Shaping a minibinder against a DUF4912 domain-containing protein

The starting design was an 81-residue minibinder, modelled with its second helix lying against a DUF4912 domain-containing protein from Moorella humiferrea. The structures and binding effects here were model predictions, and experiments might show something different.

The target sequence: MGGGAFGRAANELVCLLQDPRTLFVYWAFSPERMQVVRDFLDKFHPASPLVLRLVCKASPTHSREITLTFRPSGSHYFRDVDPSFAYHVELGLKTTRGQFLVLARTPGIIPGPFWAGQKAGEEAGAVKADKADKGEKELRNFISHRS

The starting binder: QPFLSPAEVTRFEFDDDNAFSEELVEELARRLGLPNYLELYLYLQEARALADGEAREVEIAGRRFRFERRGDRVVVEELDQ

Predicted starting complex, target first:
Amino acid sequence: MGGGAFGRAANELVCLLQDPRTLFVYWAFSPERMQVVRDFLDKFHPASPLVLRLVCKASPTHSREITLTFRPSGSHYFRDVDPSFAYHVELGLKTTRGQFLVLARTPGIIPGPFWAGQKAGEEAGAVKADKADKGEKELRNFISHRS
Amino acid sequence: QPFLSPAEVTRFEFDDDNAFSEELVEELARRLGLPNYLELYLYLQEARALADGEAREVEIAGRRFRFERRGDRVVVEELDQ
Repeated sequence: MGGGAFGRAANELVCLLQDPRTLFVYWAFSPERMQVVRDFLDKFHPASPLVLRLVCKASPTHSREITLTFRPSGSHYFRDVDPSFAYHVELGLKTTRGQFLVLARTPGIIPGPFWAGQKAGEEAGAVKADKADKGEKELRNFISHRS
Repeated sequence: QPFLSPAEVTRFEFDDDNAFSEELVEELARRLGLPNYLELYLYLQEARALADGEAREVEIAGRRFRFERRGDRVVVEELDQ
């Protein structure tokens, strides 16, 4: 049940924080999905590049974009972002008429608050895992004394 | 009868070897209230590979949809969350 969830062919776009000012973005699409996109481009929009956007609706000057090589997977770092703004990421096609046709998008994130919450969750998870290990160890010791 | 009510079958007028037309998919996206049509186009094209009666569920712009192959058509239905 879990192999496909790591999604090297799972048709996904993911945005993660490396730190409060750095967003790491990766994507992977199946060969079948990429073939449909290629056919779409060839038929309707042959000159349109694949583009990755960091979108900041509240402040357009904080939005960025890059043109990508047409490949089924890749990654990119958006560095030096202002951690106080909300961002989301879009992967899409930029038509010659200026349309942006979205292929995939991420949920929004505000890096500062998200980073603080992520750190708290990691600490809680570590404590929980330590308790589980301790409980297992106690069970093993109990069994050992009986033998 | 290439178009029915939003919860009904959508049929595109072309032979089995043709892709859905951009214009028809754009109109369907507008009727469904989707922000653009490319994701819809992708799932419609992929649904053509489904066996008769087979379906798959996908997410478009935070909303869930079921695409079902029915003969030479694909039926699109939005699902409740």

From that helix, binder Leu38, Tyr41 and Leu42 covered a largely hydrophobic patch between a target helix and neighbouring strands. Binder Glu39 and Glu46 formed salt bridges with target Arg105 and Arg33, respectively. Binder Glu22 and Tyr37 hydrogen-bonded to target His45, and binder Asn36 to the backbone of target Val102. Each round mutated the best binder so far, the parent sequence.

Round one combined p.Glu39Arg, p.Leu42Met and p.Glu46Gln, replacing both salt-bridging glutamates and a leucine that touched target Arg33, Val36 and Leu103. The predicted result was a setback. No reliable pose emerged, plausibly because the binder had lost two negative charges facing arginines and gained a positive one.

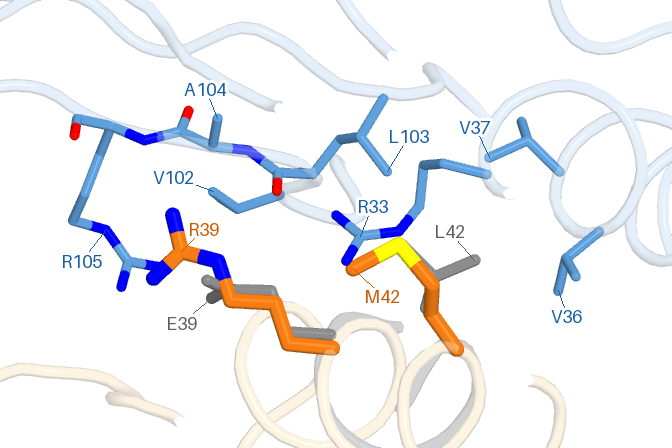
Mutations p.Leu42Met and p.Glu39Arg, overlaid on the parent pose near target Arg33, Val36 and Arg105, with old side chains gray, new ones orange and target residues blue. The close-ups each come from a single predicted structure, whose polar contacts are dashed; the discussion ignores those that don't recur across predictions.

Round two paired p.Leu42Met with p.Tyr41Phe, whose tyrosine lay against target Val36, Phe40 and Phe44. With these mutations, the binder was expected to bind worse. Its placement became uncertain. Methionine's flexibility or the missing hydroxyl might have mattered, but neither was tested alone.

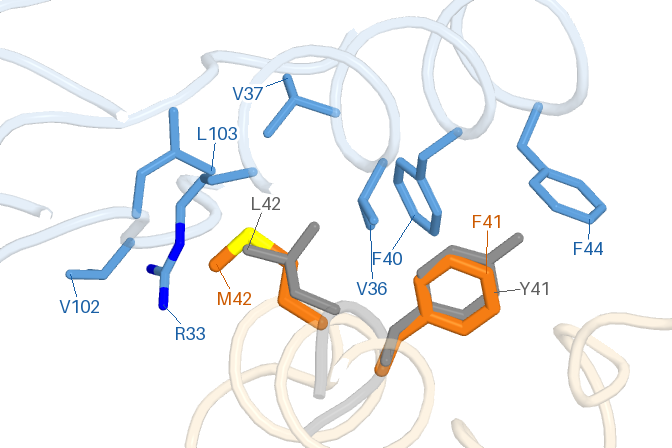
Mutations p.Leu42Met and p.Tyr41Phe near target Val36, Phe40 and Phe44.

Round three brought p.Leu38Val and p.Arg56Gln. The leucine nestled among target Phe40, Leu93, Leu101 and Leu103, while the arginine had no steady contact. In the model, the pair left the binder worse at binding. It found no dependable pose, perhaps because valine was too short to fill that hydrophobic hollow.

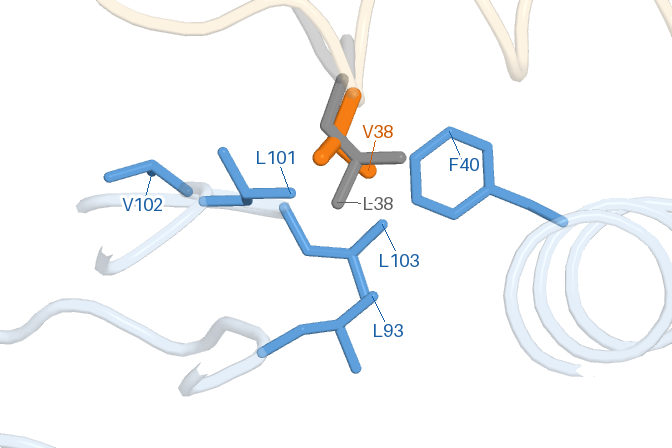
Mutation p.Leu38Val, overlaid on the parent pose among target Phe40, Leu93, Leu101 and Leu103.

Round four tried p.Ser21Leu, in a loop without steady target contact, and p.Gln45Leu, where the glutamine rested on target Val36. Predicted binding deteriorated against the parent sequence. The pose was unresolved, and the old contacts offered no clear reason, since leucine might have suited a neighbouring valine.

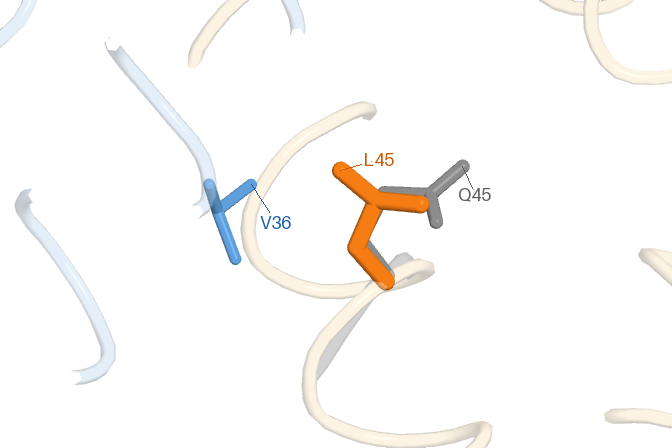
Mutation p.Gln45Leu, overlaid on the parent pose beside target Val36.

Round five introduced p.Phe12Tyr, p.Leu42Ile and p.Arg56Val. Of the old residues, only the leucine consistently touched the target, at Arg33, Val36 and Leu103. Computed affinity improved, and all three mutations were carried forward. The pose shifted, with Ile42 meeting target Arg33 and Val37. Its branched shape may have fitted that helix better, though the two non-contacting substitutions could have contributed.

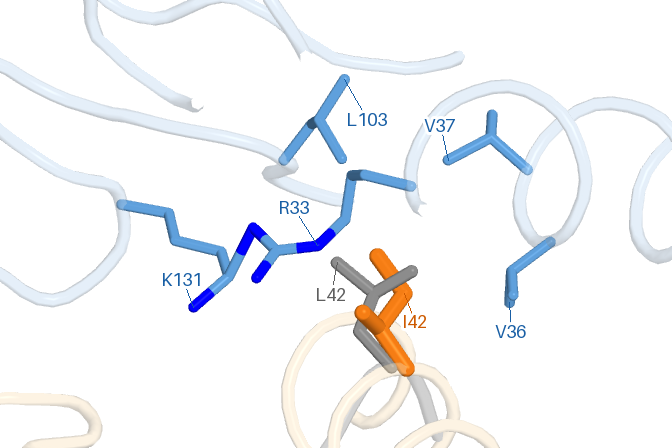
Mutation p.Leu42Ile near target Arg33, Val36 and Val37, with the old binder overlaid on the new pose.

Round six made p.Phe20Asn and p.Asn36Ile. The phenylalanine grazed target Lys43 and Phe44, and the asparagine lay against target Leu101 and Val102. The prediction amounted to a large setback. No convincing pose remained. Isoleucine's side chain could not hydrogen-bond to the strand edge as the starting asparagine had, which was one possible cause.

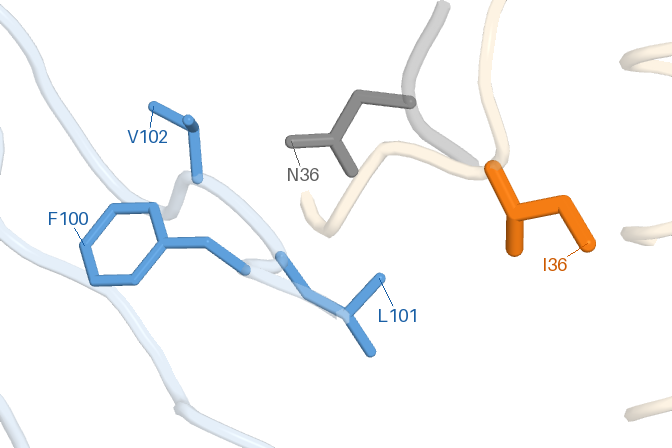
Mutation p.Asn36Ile, overlaid on the parent pose beside target Leu101 and Val102.

Round seven tested p.Glu22Ile and p.Glu39Asp. Binder Glu22 touched target Phe44 and hydrogen-bonded to His45, while binder Glu39 paired with target Arg105. So altered, the binder was predicted to bind far worse. It could not be placed reliably. Isoleucine lacked a hydrogen-bonding group, and aspartate may have had too little reach.

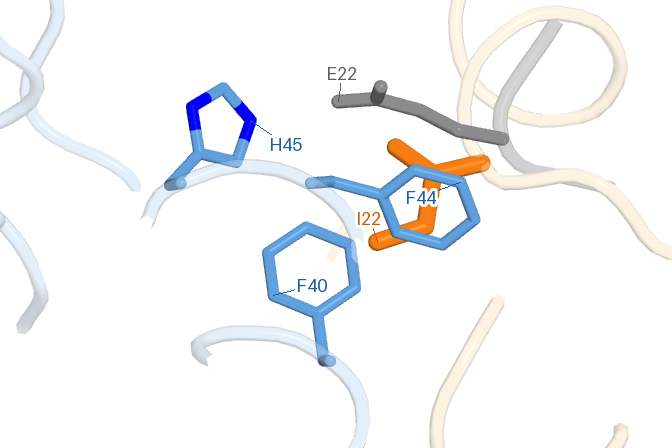
Mutation p.Glu22Ile, overlaid on the parent pose near target Phe44 and His45.

Round eight combined p.Tyr43His and p.Ala61Phe. The tyrosine brushed target Arg33 and Ala132, and the loop alanine only just reached target Arg105. The pair appeared to make the modelled binder better at binding, and both were kept. In a shifted pose, Phe61 packed against target Val102 and Arg105, Ile42 regained target Val36, and His43 merely skimmed target Arg33. The added aromatic surface seemed the likelier contributor.

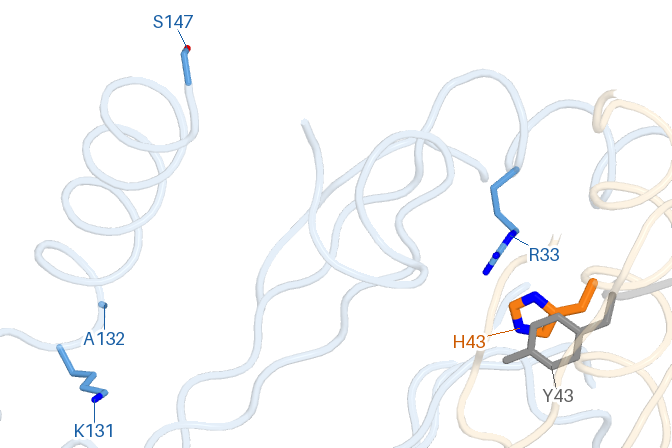
Mutation p.Tyr43His near target Arg33 and Ala132.

Round nine brought p.Ala19Pro, in a non-contacting loop, and p.Glu39Gly, whose glutamate now leaned on target Leu103. Computed binding fell below that of the parent sequence. Pro19 made no steady contact, and Gly39 scarcely reached target Val102. Glycine probably sacrificed packing and may have loosened the helix.

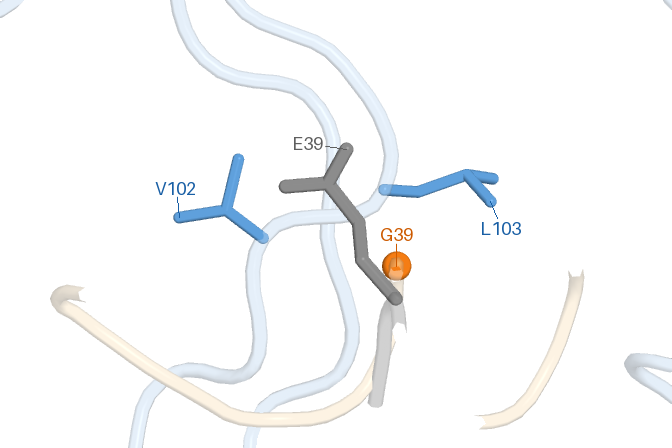
Mutation p.Glu39Gly beside target Val102 and Leu103.

Round ten made p.Glu22Trp and p.Ile42Val. The glutamate engaged target Phe44 and His45, and the isoleucine covered target Arg33, Val36 and Val37. Predicted affinity was severely compromised. The pose became uncertain. As in round seven, losing the carboxylate facing target His45 was a plausible cause, and valine also offered less packing surface.

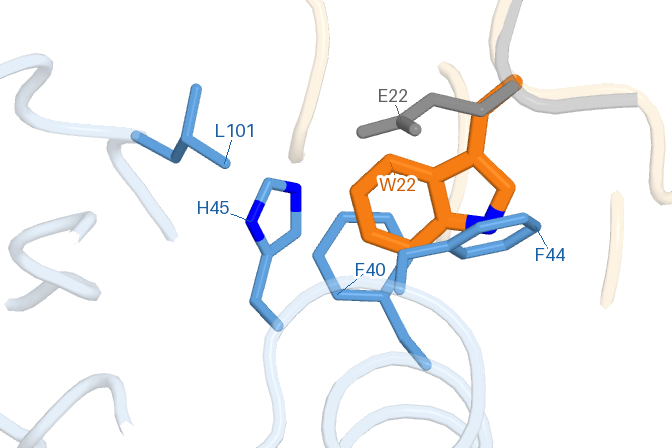
Mutation p.Glu22Trp, overlaid on the parent pose near target Phe44 and His45.

Round eleven paired p.Pro2Ala, clear of the target, with p.Asn36Thr, whose asparagine touched target Leu101 and Val102 and bonded to the latter's backbone. In the prediction this was a neutral change, and the parent sequence stayed. Thr36 lost the Val102 packing but kept the Leu101 contact and the hydrogen bond, suggesting that another small polar residue could serve.

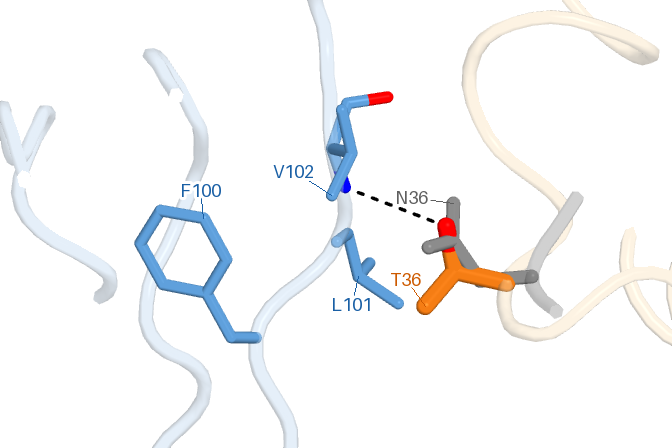
Mutation p.Asn36Thr beside target Leu101 and Val102.

Round twelve combined p.Val25Tyr, at a non-contacting helix position, with p.Asn36Thr and p.Glu39Gly, whose old residues lay along target Leu101, Val102 and Leu103. With all three, the binder was expected to bind worse. The pose moved, Thr36 lacked the backbone hydrogen bond, Ile42 lost target Val37, and Tyr25 made no steady contact. Gly39, again just grazing target Val102, was a likelier culprit than the previously tolerated threonine.

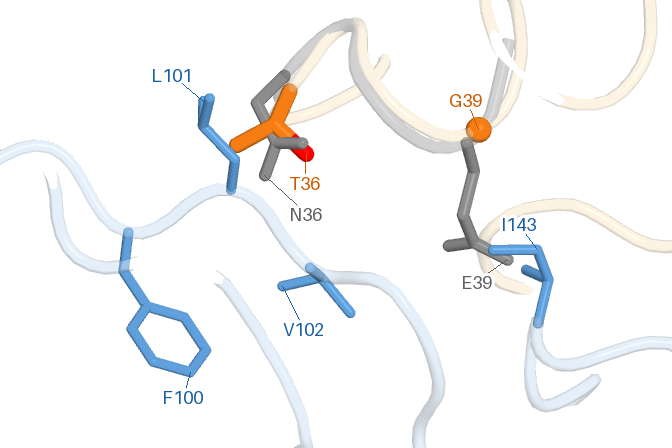
Mutations p.Asn36Thr and p.Glu39Gly near target Leu101 and Val102, with the old binder overlaid on the new pose.

Round thirteen introduced p.Asp15Pro and p.Asp16Val, where a binder strand ran into a loop and neither aspartate steadily touched the target. The model suggested a binder better at binding, and both mutations were retained. The new residues also stayed off the target, so contacts did not explain the gain. A stiffer loop was one possibility.

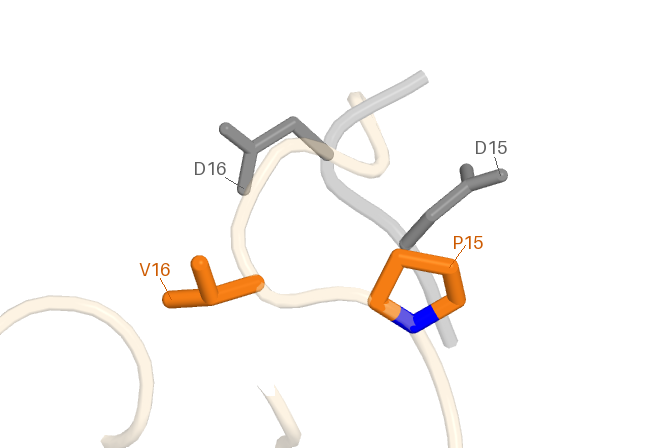
Mutations p.Asp15Pro and p.Asp16Val, with no target residue close enough to be drawn.

Round fourteen tried p.Asn36Trp, p.Tyr37Val and p.Ile42Tyr. The asparagine bonded to the target's Val102 backbone, the tyrosine touched target Phe40 and Leu101 and bonded to His45, and the isoleucine met target Arg33 and Val37. Predicted binding deteriorated sharply. No credible pose survived, perhaps because two large rings crowded the interface while valine gave up the tyrosine's reach and hydroxyl.

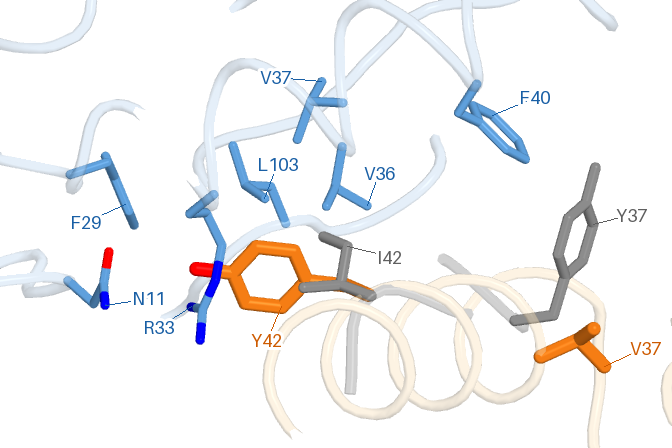
Mutations p.Ile42Tyr and p.Tyr37Val, overlaid on the parent pose near target Arg33, Val37 and Phe40.

Round fifteen made p.Glu26Arg and p.Phe61Asp. The glutamate brushed target Gln99, and the phenylalanine covered target Val102 and Arg105. Computed affinity was compromised. Arg26 still only brushed that glutamine, and Asp61 hardly reached Arg105. Binder Glu39 recovered its salt bridge, but binder Glu22 stopped packing against target His45. An aromatic ring apparently suited position 61 better than a complementary charge.

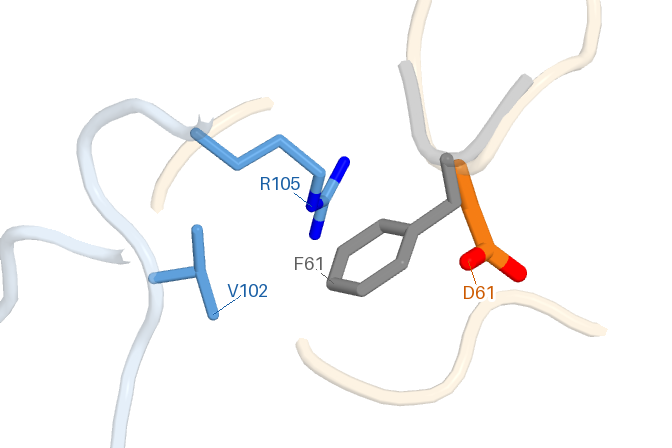
Mutation p.Phe61Asp near target Val102 and Arg105.

Round sixteen paired p.Ser21Asn with p.Glu46Asp. The serine grazed target Phe44, and the glutamate both packed against target Arg33 and formed a salt bridge with it. The predicted result was a large setback. Asn21 still grazed Phe44, while Asp46 kept the bridge but lost the packing. Binder Asn36 also stopped packing against target Val102, although binder Glu39 bridged to target Arg105. Glutamate's extra length may have mattered beyond its charge.

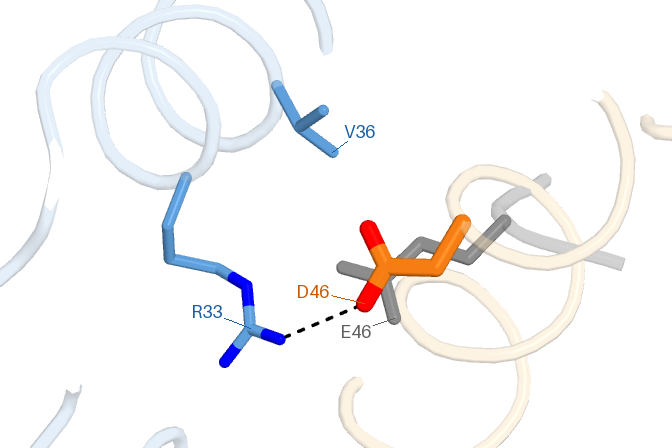
Mutation p.Glu46Asp near target Arg33 and Val36.

The best design overall came from round thirteen and carried p.Phe12Tyr, p.Asp15Pro, p.Asp16Val, p.Leu42Ile, p.Tyr43His, p.Arg56Val and p.Ala61Phe. It had a confidently modelled interface and was predicted to bind far better than the starting design.

Its sequence: QPFLSPAEVTRYEFPVDNAFSEELVEELARRLGLPNYLELYIHLQEARALADGEAVEVEIFGRRFRFERRGDRVVVEELDQ

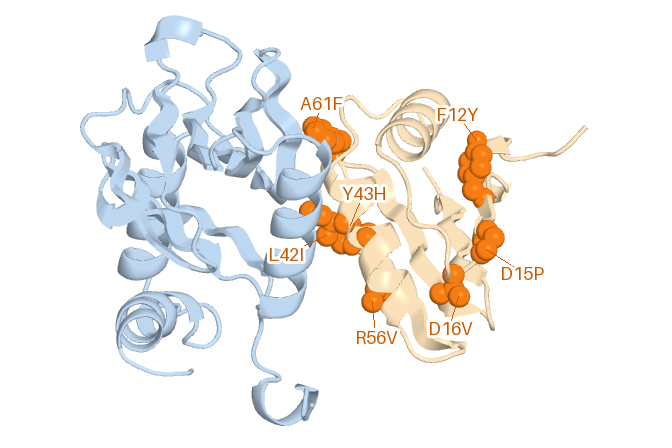
The final complex, with the target pale blue, the binder pale orange and side chains that differ from the start as orange spheres.

Because mutations always came in groups, the preferences at single positions remained inferences. The predictions favored a hydrophobic centre: binder Leu38 among target Phe40, Leu93, Leu101 and Leu103, binder Tyr37 and Tyr41 around target Phe40, and binder Ile42 against target Arg33 and Val37. They also favored an aromatic ring at binder position 61, over target Val102 and Arg105.

Around that centre, they favored a small hydrogen-bonding residue at binder position 36 for the target's Val102 backbone, Gln45 against target Val36, and glutamates at 22, 39 and 46, facing target His45, Leu103 and Arg33, respectively. The changes to avoid, on these predictions, were shortening the central side chains or those glutamates, putting glycine at 39, crowding position 42, and replacing the polar partners at 22 and 36 with hydrophobic bulk.